Scientist: The surface this nanobody covers is a patch of helix, strand and loops that includes the tail of the target, the N-terminal region of replication initiator protein A (RepA) from Bacillota.

The target is: MFYKVPKALFTEEKYRSVSTDAKMLYGLLLDRMHLSAKNGWTDKQGRVYQFFTVKEARDKLRFGHEKICKLFSELERADLIVRKRQGQGKPSIIYLKKF

The starting nanobody is: QVQLQESGGGLVQAGGSLRLSCAASGRTFSNYDMGWFRQAPGKEREFVATVLWSGGITVYADFVKGRFTLSRDNAKNMVYLQMNSLKPEDTAVYYCGARSGRFVLKSAEDVDYWGQGTQVTVSS

The predicted pose of the binder on its target:
């Protein structure tokens, strides 16, 4: 068993500034996409989303909270995810964007 | 720019299997998510399954419940839908669709190109 990280994240110039750790986070989000679809997590337009928490990312990547938040921000700036806040006490919704 | 041709439909008894094929033309085949959709009489076209253009991730509609398997062969420009344990409710025209958008969708929205469809009829 292994996680798949798209080669495009390493070969495309537009992703050159995305850190290796952020590329790994993308790979984790990609691996979870089938689970999100299976759980029926879709918006009104049928877009599949995730509730992939900072805590879960910390557990899998073994980084601290601040680092994980930075990695999500890197992916947002690279247009590789969209995050939507759900308000008080609710986890953010994450949409994975195709590389 | 992309032309899609479905095949493999037919009449089958409940519990049976069919394998649908979609042949794509065009050198941009690998740039699209390829999916299968279906439309029963009097109903809207609904999502069945899609495989991302990277080839590694497949998304299925809830009603599939493990009965269908989608695969993609970029070298041959082919997409296959293996349908097992067919039920009369699966009776519909099945369409191949190609989508270039950047979000993963479980709907028939934003499909760029459609095939002409292949009839699947499941008798009880």
């Amino acid at each position: 068993m292994f996680y798949k990280v798209p080669k495009a994240l390493f070969t495309e110039e537009k992703y050159r500034s995305v850190s290796t750790d952020a590329k790994m986070l993308y790979g984790l989000l990609l691996d979870r996409m089938h689970l999100s679809a299976k759980n029926g997590w879709t918006d009104k337009q049928g877009r599949v989303y995730q509730f992939f928490t900072v805590k879960e990312a910390r557990d899998k990547l073994r980084f601290g909270h601040e680092k994980i938040c930075k990695l999500f921000s890197e992916l947002e700036r690279a247009d590789l995810i969209v995050r939507k806040r759900q308000g008080q006490g609710k986890p953010s919704i994450i949409y994975l964007k195709k590389f | 720019q992309v032309q899609l041709q479905e095949s493999g439909g037919g009449l089958v008894q409940a519990g049976g299997s069919l394998r649908l094929s979609c042949a794509a033309s065009g050198r941009t085949f690998s740039n699209y998510d390829m999916g299968w959709f279906r439309q029963a009489p009097g109903k809207e076209r609904e999502f069945v399954a899609t495989v991302l253009w990277s080839g590694g991730i497949t998304v299925y509609a809830d009603f599939v419940k493990g009965r269908f398997t989608l695969s993609r062969d970029n070298a041959k420009n082919m997409v296959y839908l293996q349908m097992n344990s067919l039920k009369p409710e699966d009776t519909a025209v099945y369409y191949c669709g190609a989508r270039s958008g950047r979000f993963v969708l479980k709907s028939a929205e934003d499909v760029d190109y459609w095939g002409q469809g292949t009839q699947v009829t499941v008798s009880s």

Colleague: Every structure and outcome here is computed, and nothing has been measured. Numbering runs sequentially along each chain, with no antibody scheme. The binder's CDR3 does most of the touching, with backbone hydrogen bonds to target G46, V48 and K98, while CDR2 rests against a helix. Each candidate is compared with the template, the best design so far.

Scientist: Take W53→R, L105→I and E109→Y together. Binder W53 lies against target K98 and F99, L105 against G46 and R47, and E109 grazes Q45.

Colleague: Computed binding goes up, and this becomes the template. I105 and Y109 keep their predecessors' contacts, while R53 gives up the ring's packing and sits near the like-charged K98. Binder L52 and V104 now touch K98, and R102 trades a hydrogen bond to target D79 for one to K97. These shifts don't clearly explain the gain, and no single mutation can take the credit.

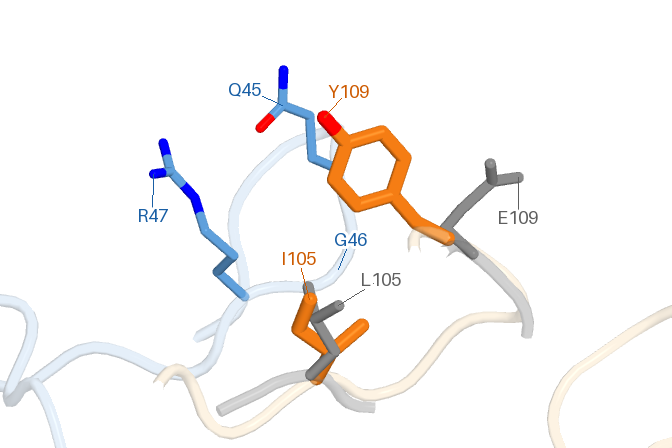
L105→I and E109→Y near target Q45, G46 and R47, with old side chains gray, new ones orange and target residues blue. These views use one predicted model apiece and draw its polar contacts as dashes; the description keeps to bonds found in a majority of the models.

Scientist: What about I57→V, R99→W and R102→E? Binder I57 touches target M33 and H34, R99 is near K98, and R102 hydrogen-bonds to the backbone of K97 and K98.

Colleague: The candidate is far less likely to bind, by the model, which cannot place it reliably. Glutamate lacks arginine's side-chain hydrogen-bond donors, but the other mutations may matter too.

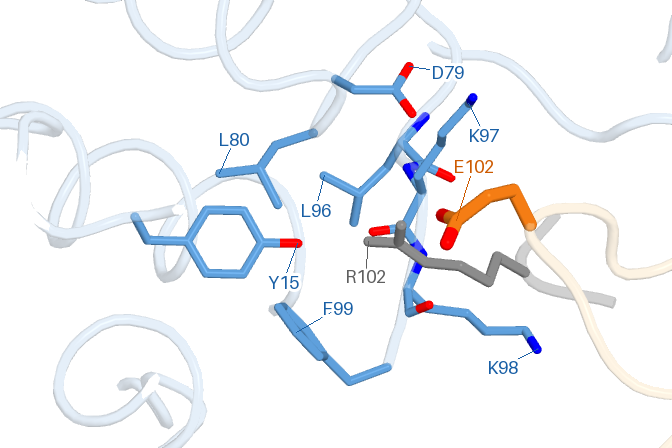
R102→E beside target D79, K97, K98 and F99.

Scientist: And F103→L alone? That binder ring nestles among target R47, V82, Y95 and K97.

Colleague: It is predicted to be very damaging, leaving no dependable pose. Leucine is hydrophobic too, so the site probably needs the ring's broad, flat face.

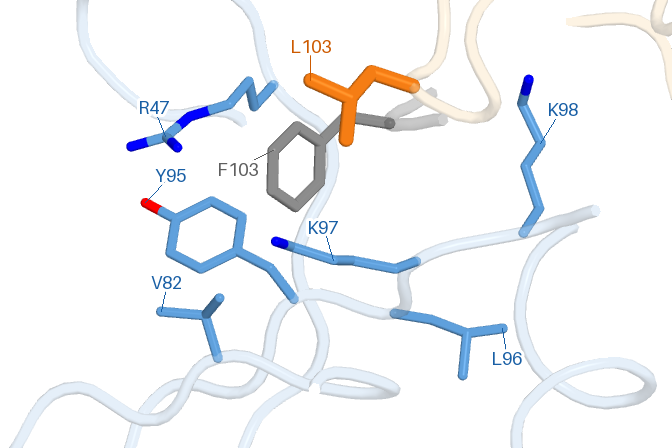
F103→L among target R47, V82, Y95 and K97.

Scientist: Try I57→T, where the binder meets M33 and H34 on the target's helix.

Colleague: Computed binding drops sharply, and the docking becomes uncertain. Threonine is still branched, but smaller and more polar, so it probably covers this patch poorly.

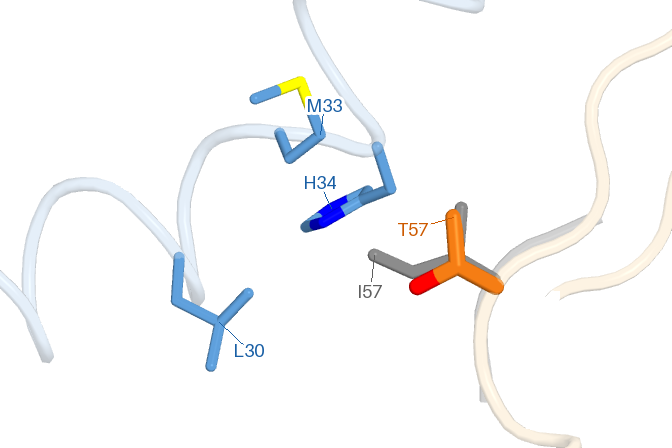
I57→T near target L30, M33 and H34.

Scientist: Suppose we combine G101→S, F103→R and S107→V. Binder G101 makes a backbone hydrogen bond with target K98, F103 sits by R47, V82, Y95 and K97, and S107 bonds to the backbone of Q45.

Colleague: The model finds that much less likely to bind and offers no trustworthy complex. Arginine would bring positive charge between R47 and K97, and valine has no hydroxyl to donate a bond, though the effects can't be separated.

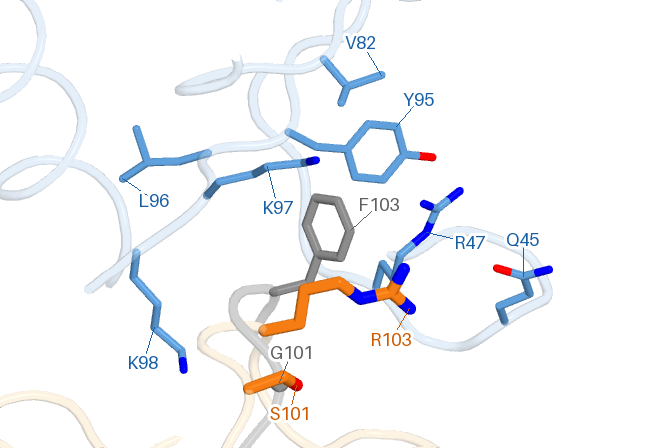
F103→R and G101→S, with target R47, V82, Y95 and K97 among the residues shown.

Scientist: How does G101→D fare, at that backbone link to target K98?

Colleague: Computed binding falls steeply, with no settled pose. A nearby lysine doesn't guarantee a salt bridge, and aspartate may disturb the loop instead.

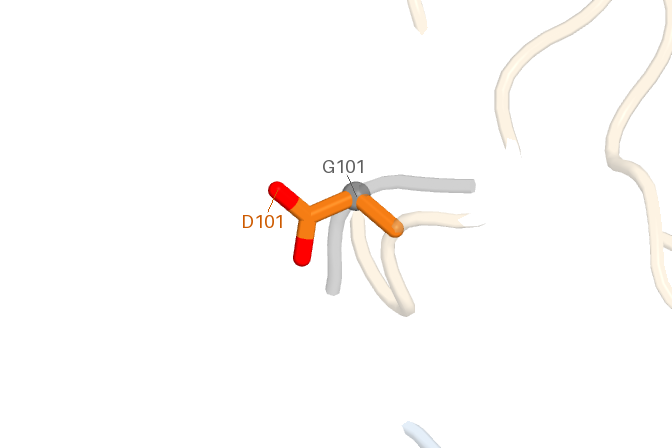
The binder mutation G101→D in close-up.

Scientist: Now I57→V by itself, again facing target M33 and H34?

Colleague: The prediction is severe damage, and the binder's position is left unclear. Valine is just one carbon smaller. Taken with threonine, that suggests isoleucine's reach matters as well as its greasiness.

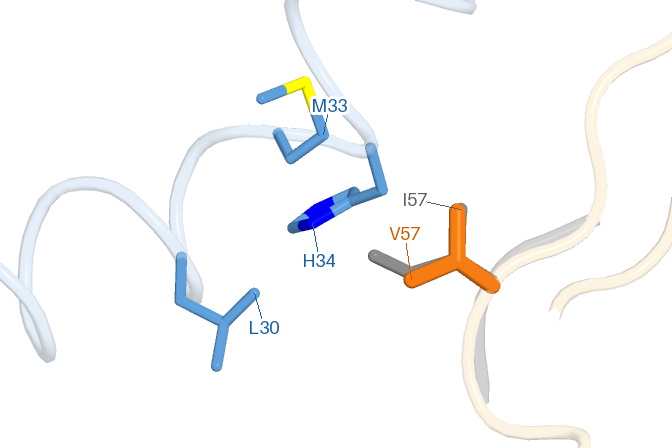
I57→V near target L30, M33 and H34.

Scientist: Binder R53 sits close to the positive target K98. What does R53→D do?

Colleague: It makes binding far less likely, by the model, and no convincing arrangement emerges. Simple charge matching would predict the opposite, so the contacts don't explain this.

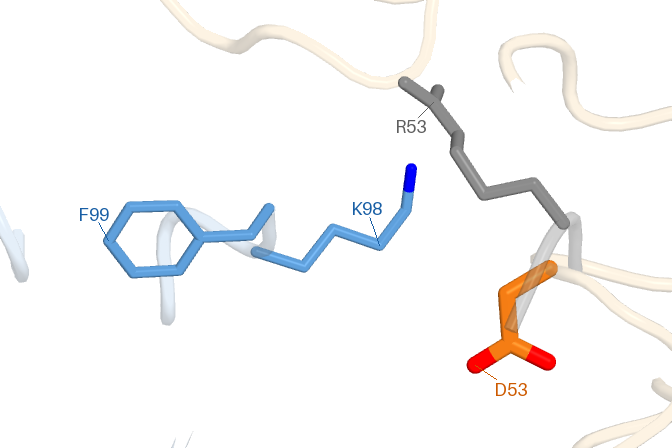
R53→D beside target K98 and F99.

Scientist: Consider V104→P. The binder's valine touches target M33, V48 and K98, and pairs its backbone with V48.

Colleague: Computed binding goes down a long way, without a credible pose. Proline has no backbone NH and restricts the chain's shape, which probably breaks that strand-like pairing.

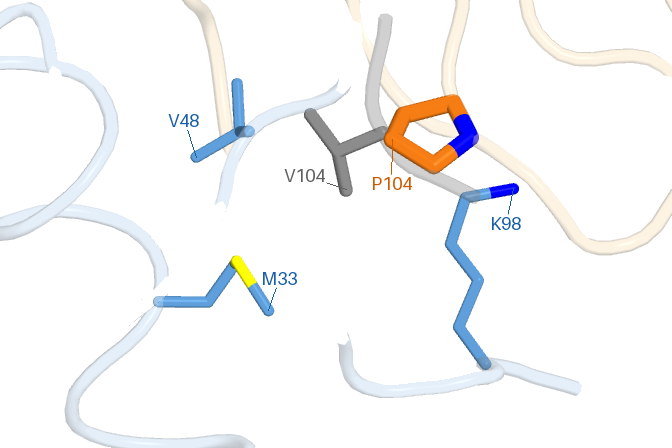
V104→P near target M33, V48 and K98.

Scientist: What of G101→S alone, where the binder's backbone bonds to target K98?

Colleague: On this template it is predicted to be highly damaging, and the complex is unresolved. The loop, as it sits here, may rely on glycine's flexibility.

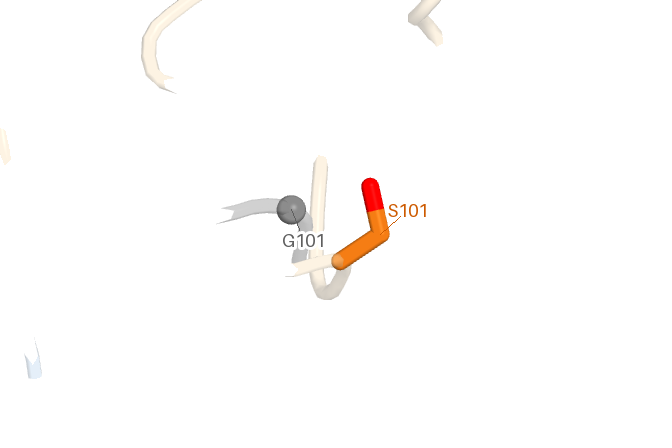
The binder mutation G101→S in close-up.

Scientist: And R53→L, replacing the binder's charge near target K98 with a hydrophobic group?

Colleague: That candidate is much less likely to bind, by the model, and its placement is doubtful. Removing the apparent repulsion doesn't help, so length or bulk may count for more.

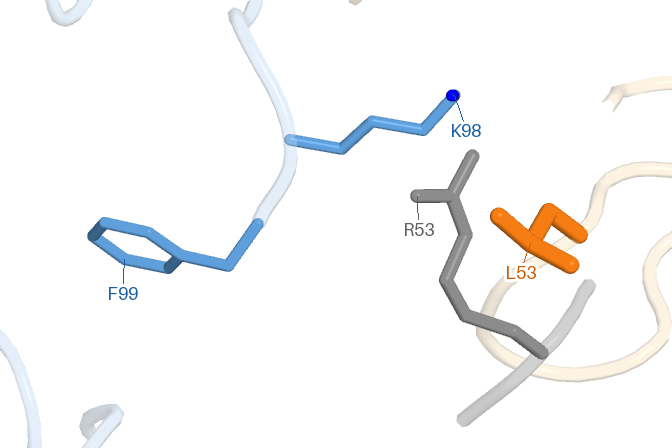
R53→L beside target K98 and F99.

Scientist: Take R102→Y. The binder's arginine lies along target K97 and K98 and bonds to their backbone.

Colleague: Computed binding plunges, and no pose is well supported. A rigid ring probably can't reproduce the flexible reach and hydrogen bonding of arginine.

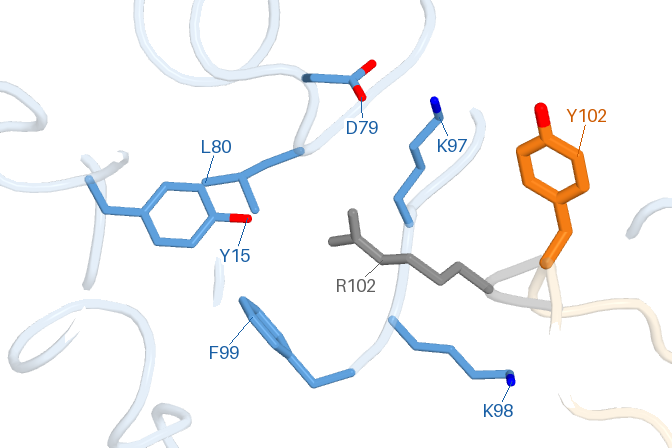
R102→Y beside target D79, K97, K98 and F99.

Scientist: How about K106→L? Binder K106 rests on target T42 and V48, with a backbone bond to G46.

Colleague: It is predicted to be strongly advantageous and becomes the template. L106 keeps those contacts and also reaches target A37. This small, mostly nonpolar patch likely suits leucine better than a charged chain. Elsewhere, binder R102 regains its bond to target D79, while L52 loses touch with K98, I57 with M33, and G101 loses its bond to K98.

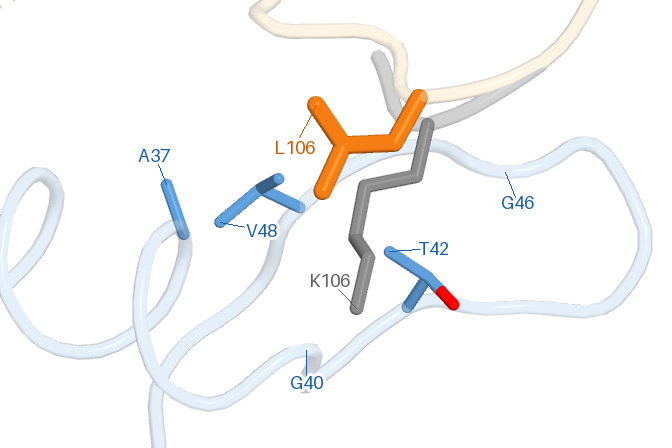
K106→L among target A37, T42, G46 and V48.

Scientist: Then R53→I, V59→Q and S107→R? Binder R53, still near target K98, now bonds to the backbone of F99. V59 touches A37, and S107 bonds to the backbone of Q45.

Colleague: Computed binding is far lower, with no firm docking. Isoleucine can't make R53's side-chain bond, and the other mutations enlarge small contact residues. Any of them could be responsible.

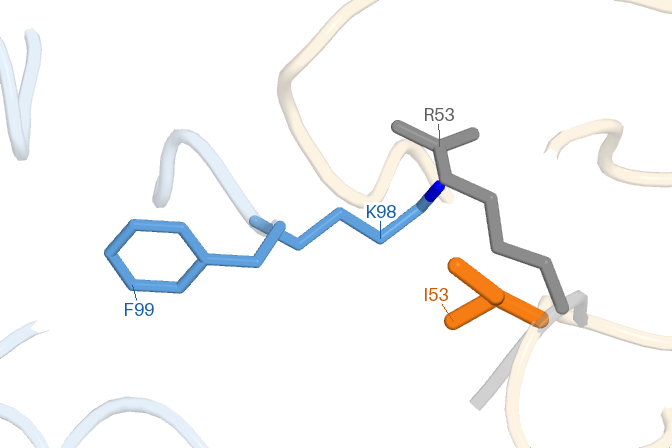
R53→I beside target K98 and F99.

Scientist: What happens with R102→G? Binder R102 now forms a salt bridge with target D79 and bonds to the backbone of D79, K97 and K98.

Colleague: Heavy damage is predicted, and the pose can't be trusted. Glycine removes the whole side chain. As with glutamate and tyrosine, the likely loss is arginine's long, positive hydrogen-bond donor.

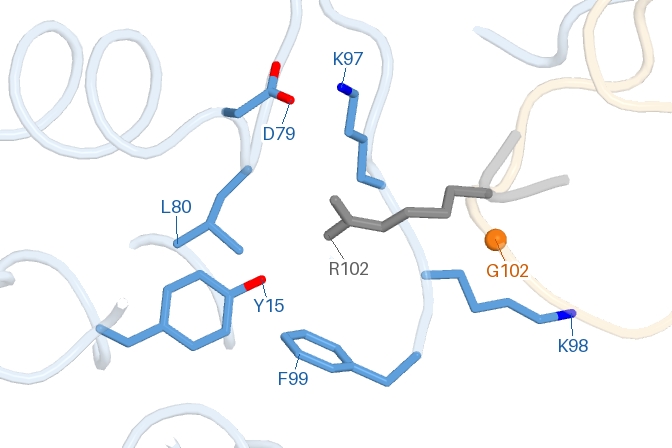
R102→G beside target D79, K97, K98 and F99.

Scientist: What about G101→S on the template carrying L106? Here binder G101 only brushes target K98.

Colleague: This candidate is more likely to bind, by the model, and is the new template. S101 restores the backbone hydrogen bond to K98. The same mutation was predicted to be very damaging with K106 present, so leucine may have seated the loop in a way that accepts serine.

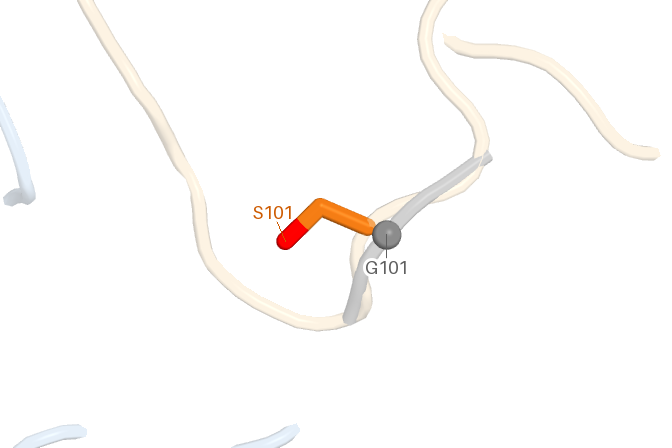
The binder mutation G101→S in close-up.

Scientist: And R53→Q, F103→N and I105→F? Binder R53 bonds to target F99, F103 contacts R47, V82, Y95 and K97, and I105 lies against G46 and R47.

Colleague: Computed binding goes down markedly, and the model settles on no reliable complex. Losing the ring at 103 fits the earlier leucine result, but it isn't isolated here.

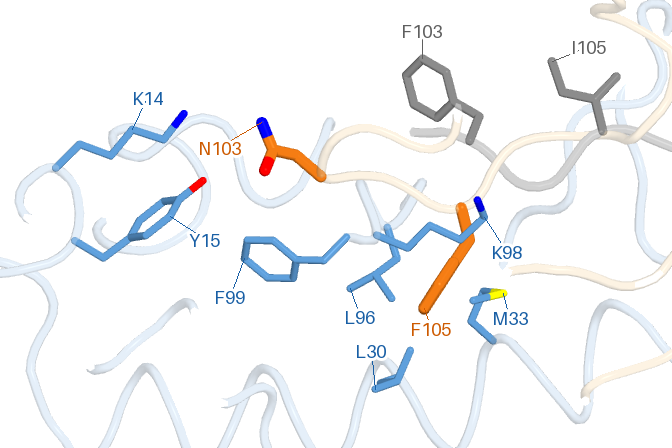
I105→F and F103→N, with target M33, L96, K98 and F99 among the residues shown.

Scientist: Which design comes out best overall?

Colleague: The one carrying W53→R, G101→S, L105→I, K106→L and E109→Y. It is far more likely to bind than the start, by the model, and its interface is predicted with confidence.

Its sequence is: QVQLQESGGGLVQAGGSLRLSCAASGRTFSNYDMGWFRQAPGKEREFVATVLRSGGITVYADFVKGRFTLSRDNAKNMVYLQMNSLKPEDTAVYYCGARSSRFVILSAYDVDYWGQGTQVTVSS

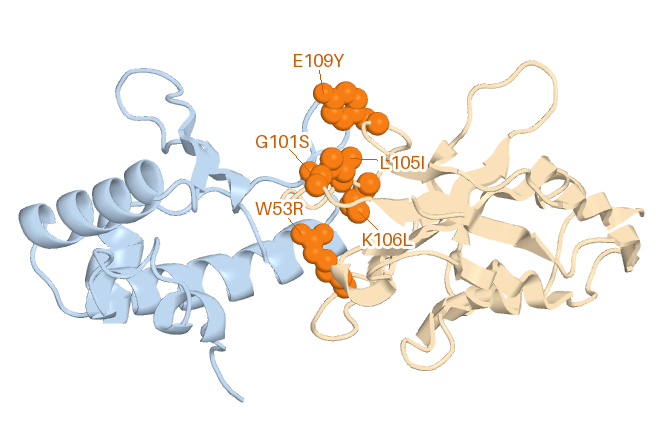
The whole final complex, with the target pale blue, the binder pale orange and side chains that differ from the start as orange spheres.

Scientist: So what does this target want from a binder?

Colleague: The predictions favor a CDR3 whose backbone bonds to target G46, V48 and K98. Along it, they favor arginine at binder 102 for target D79 and the tail's backbone, and phenylalanine at 103 among R47, V82, Y95 and K97. Valine at 104 and leucine at 106 cover the nonpolar surface around target V48. Serine at 101 is favored only with L106 in place. In CDR2, the model prefers isoleucine at 57 against the helix and arginine at 53 by the tail.

The predictions argue against shrinking binder residues 53, 57 or 103, replacing R102, or putting proline at 104. They also discourage adding aspartate at 53 or 101 just because the target's K98 is nearby.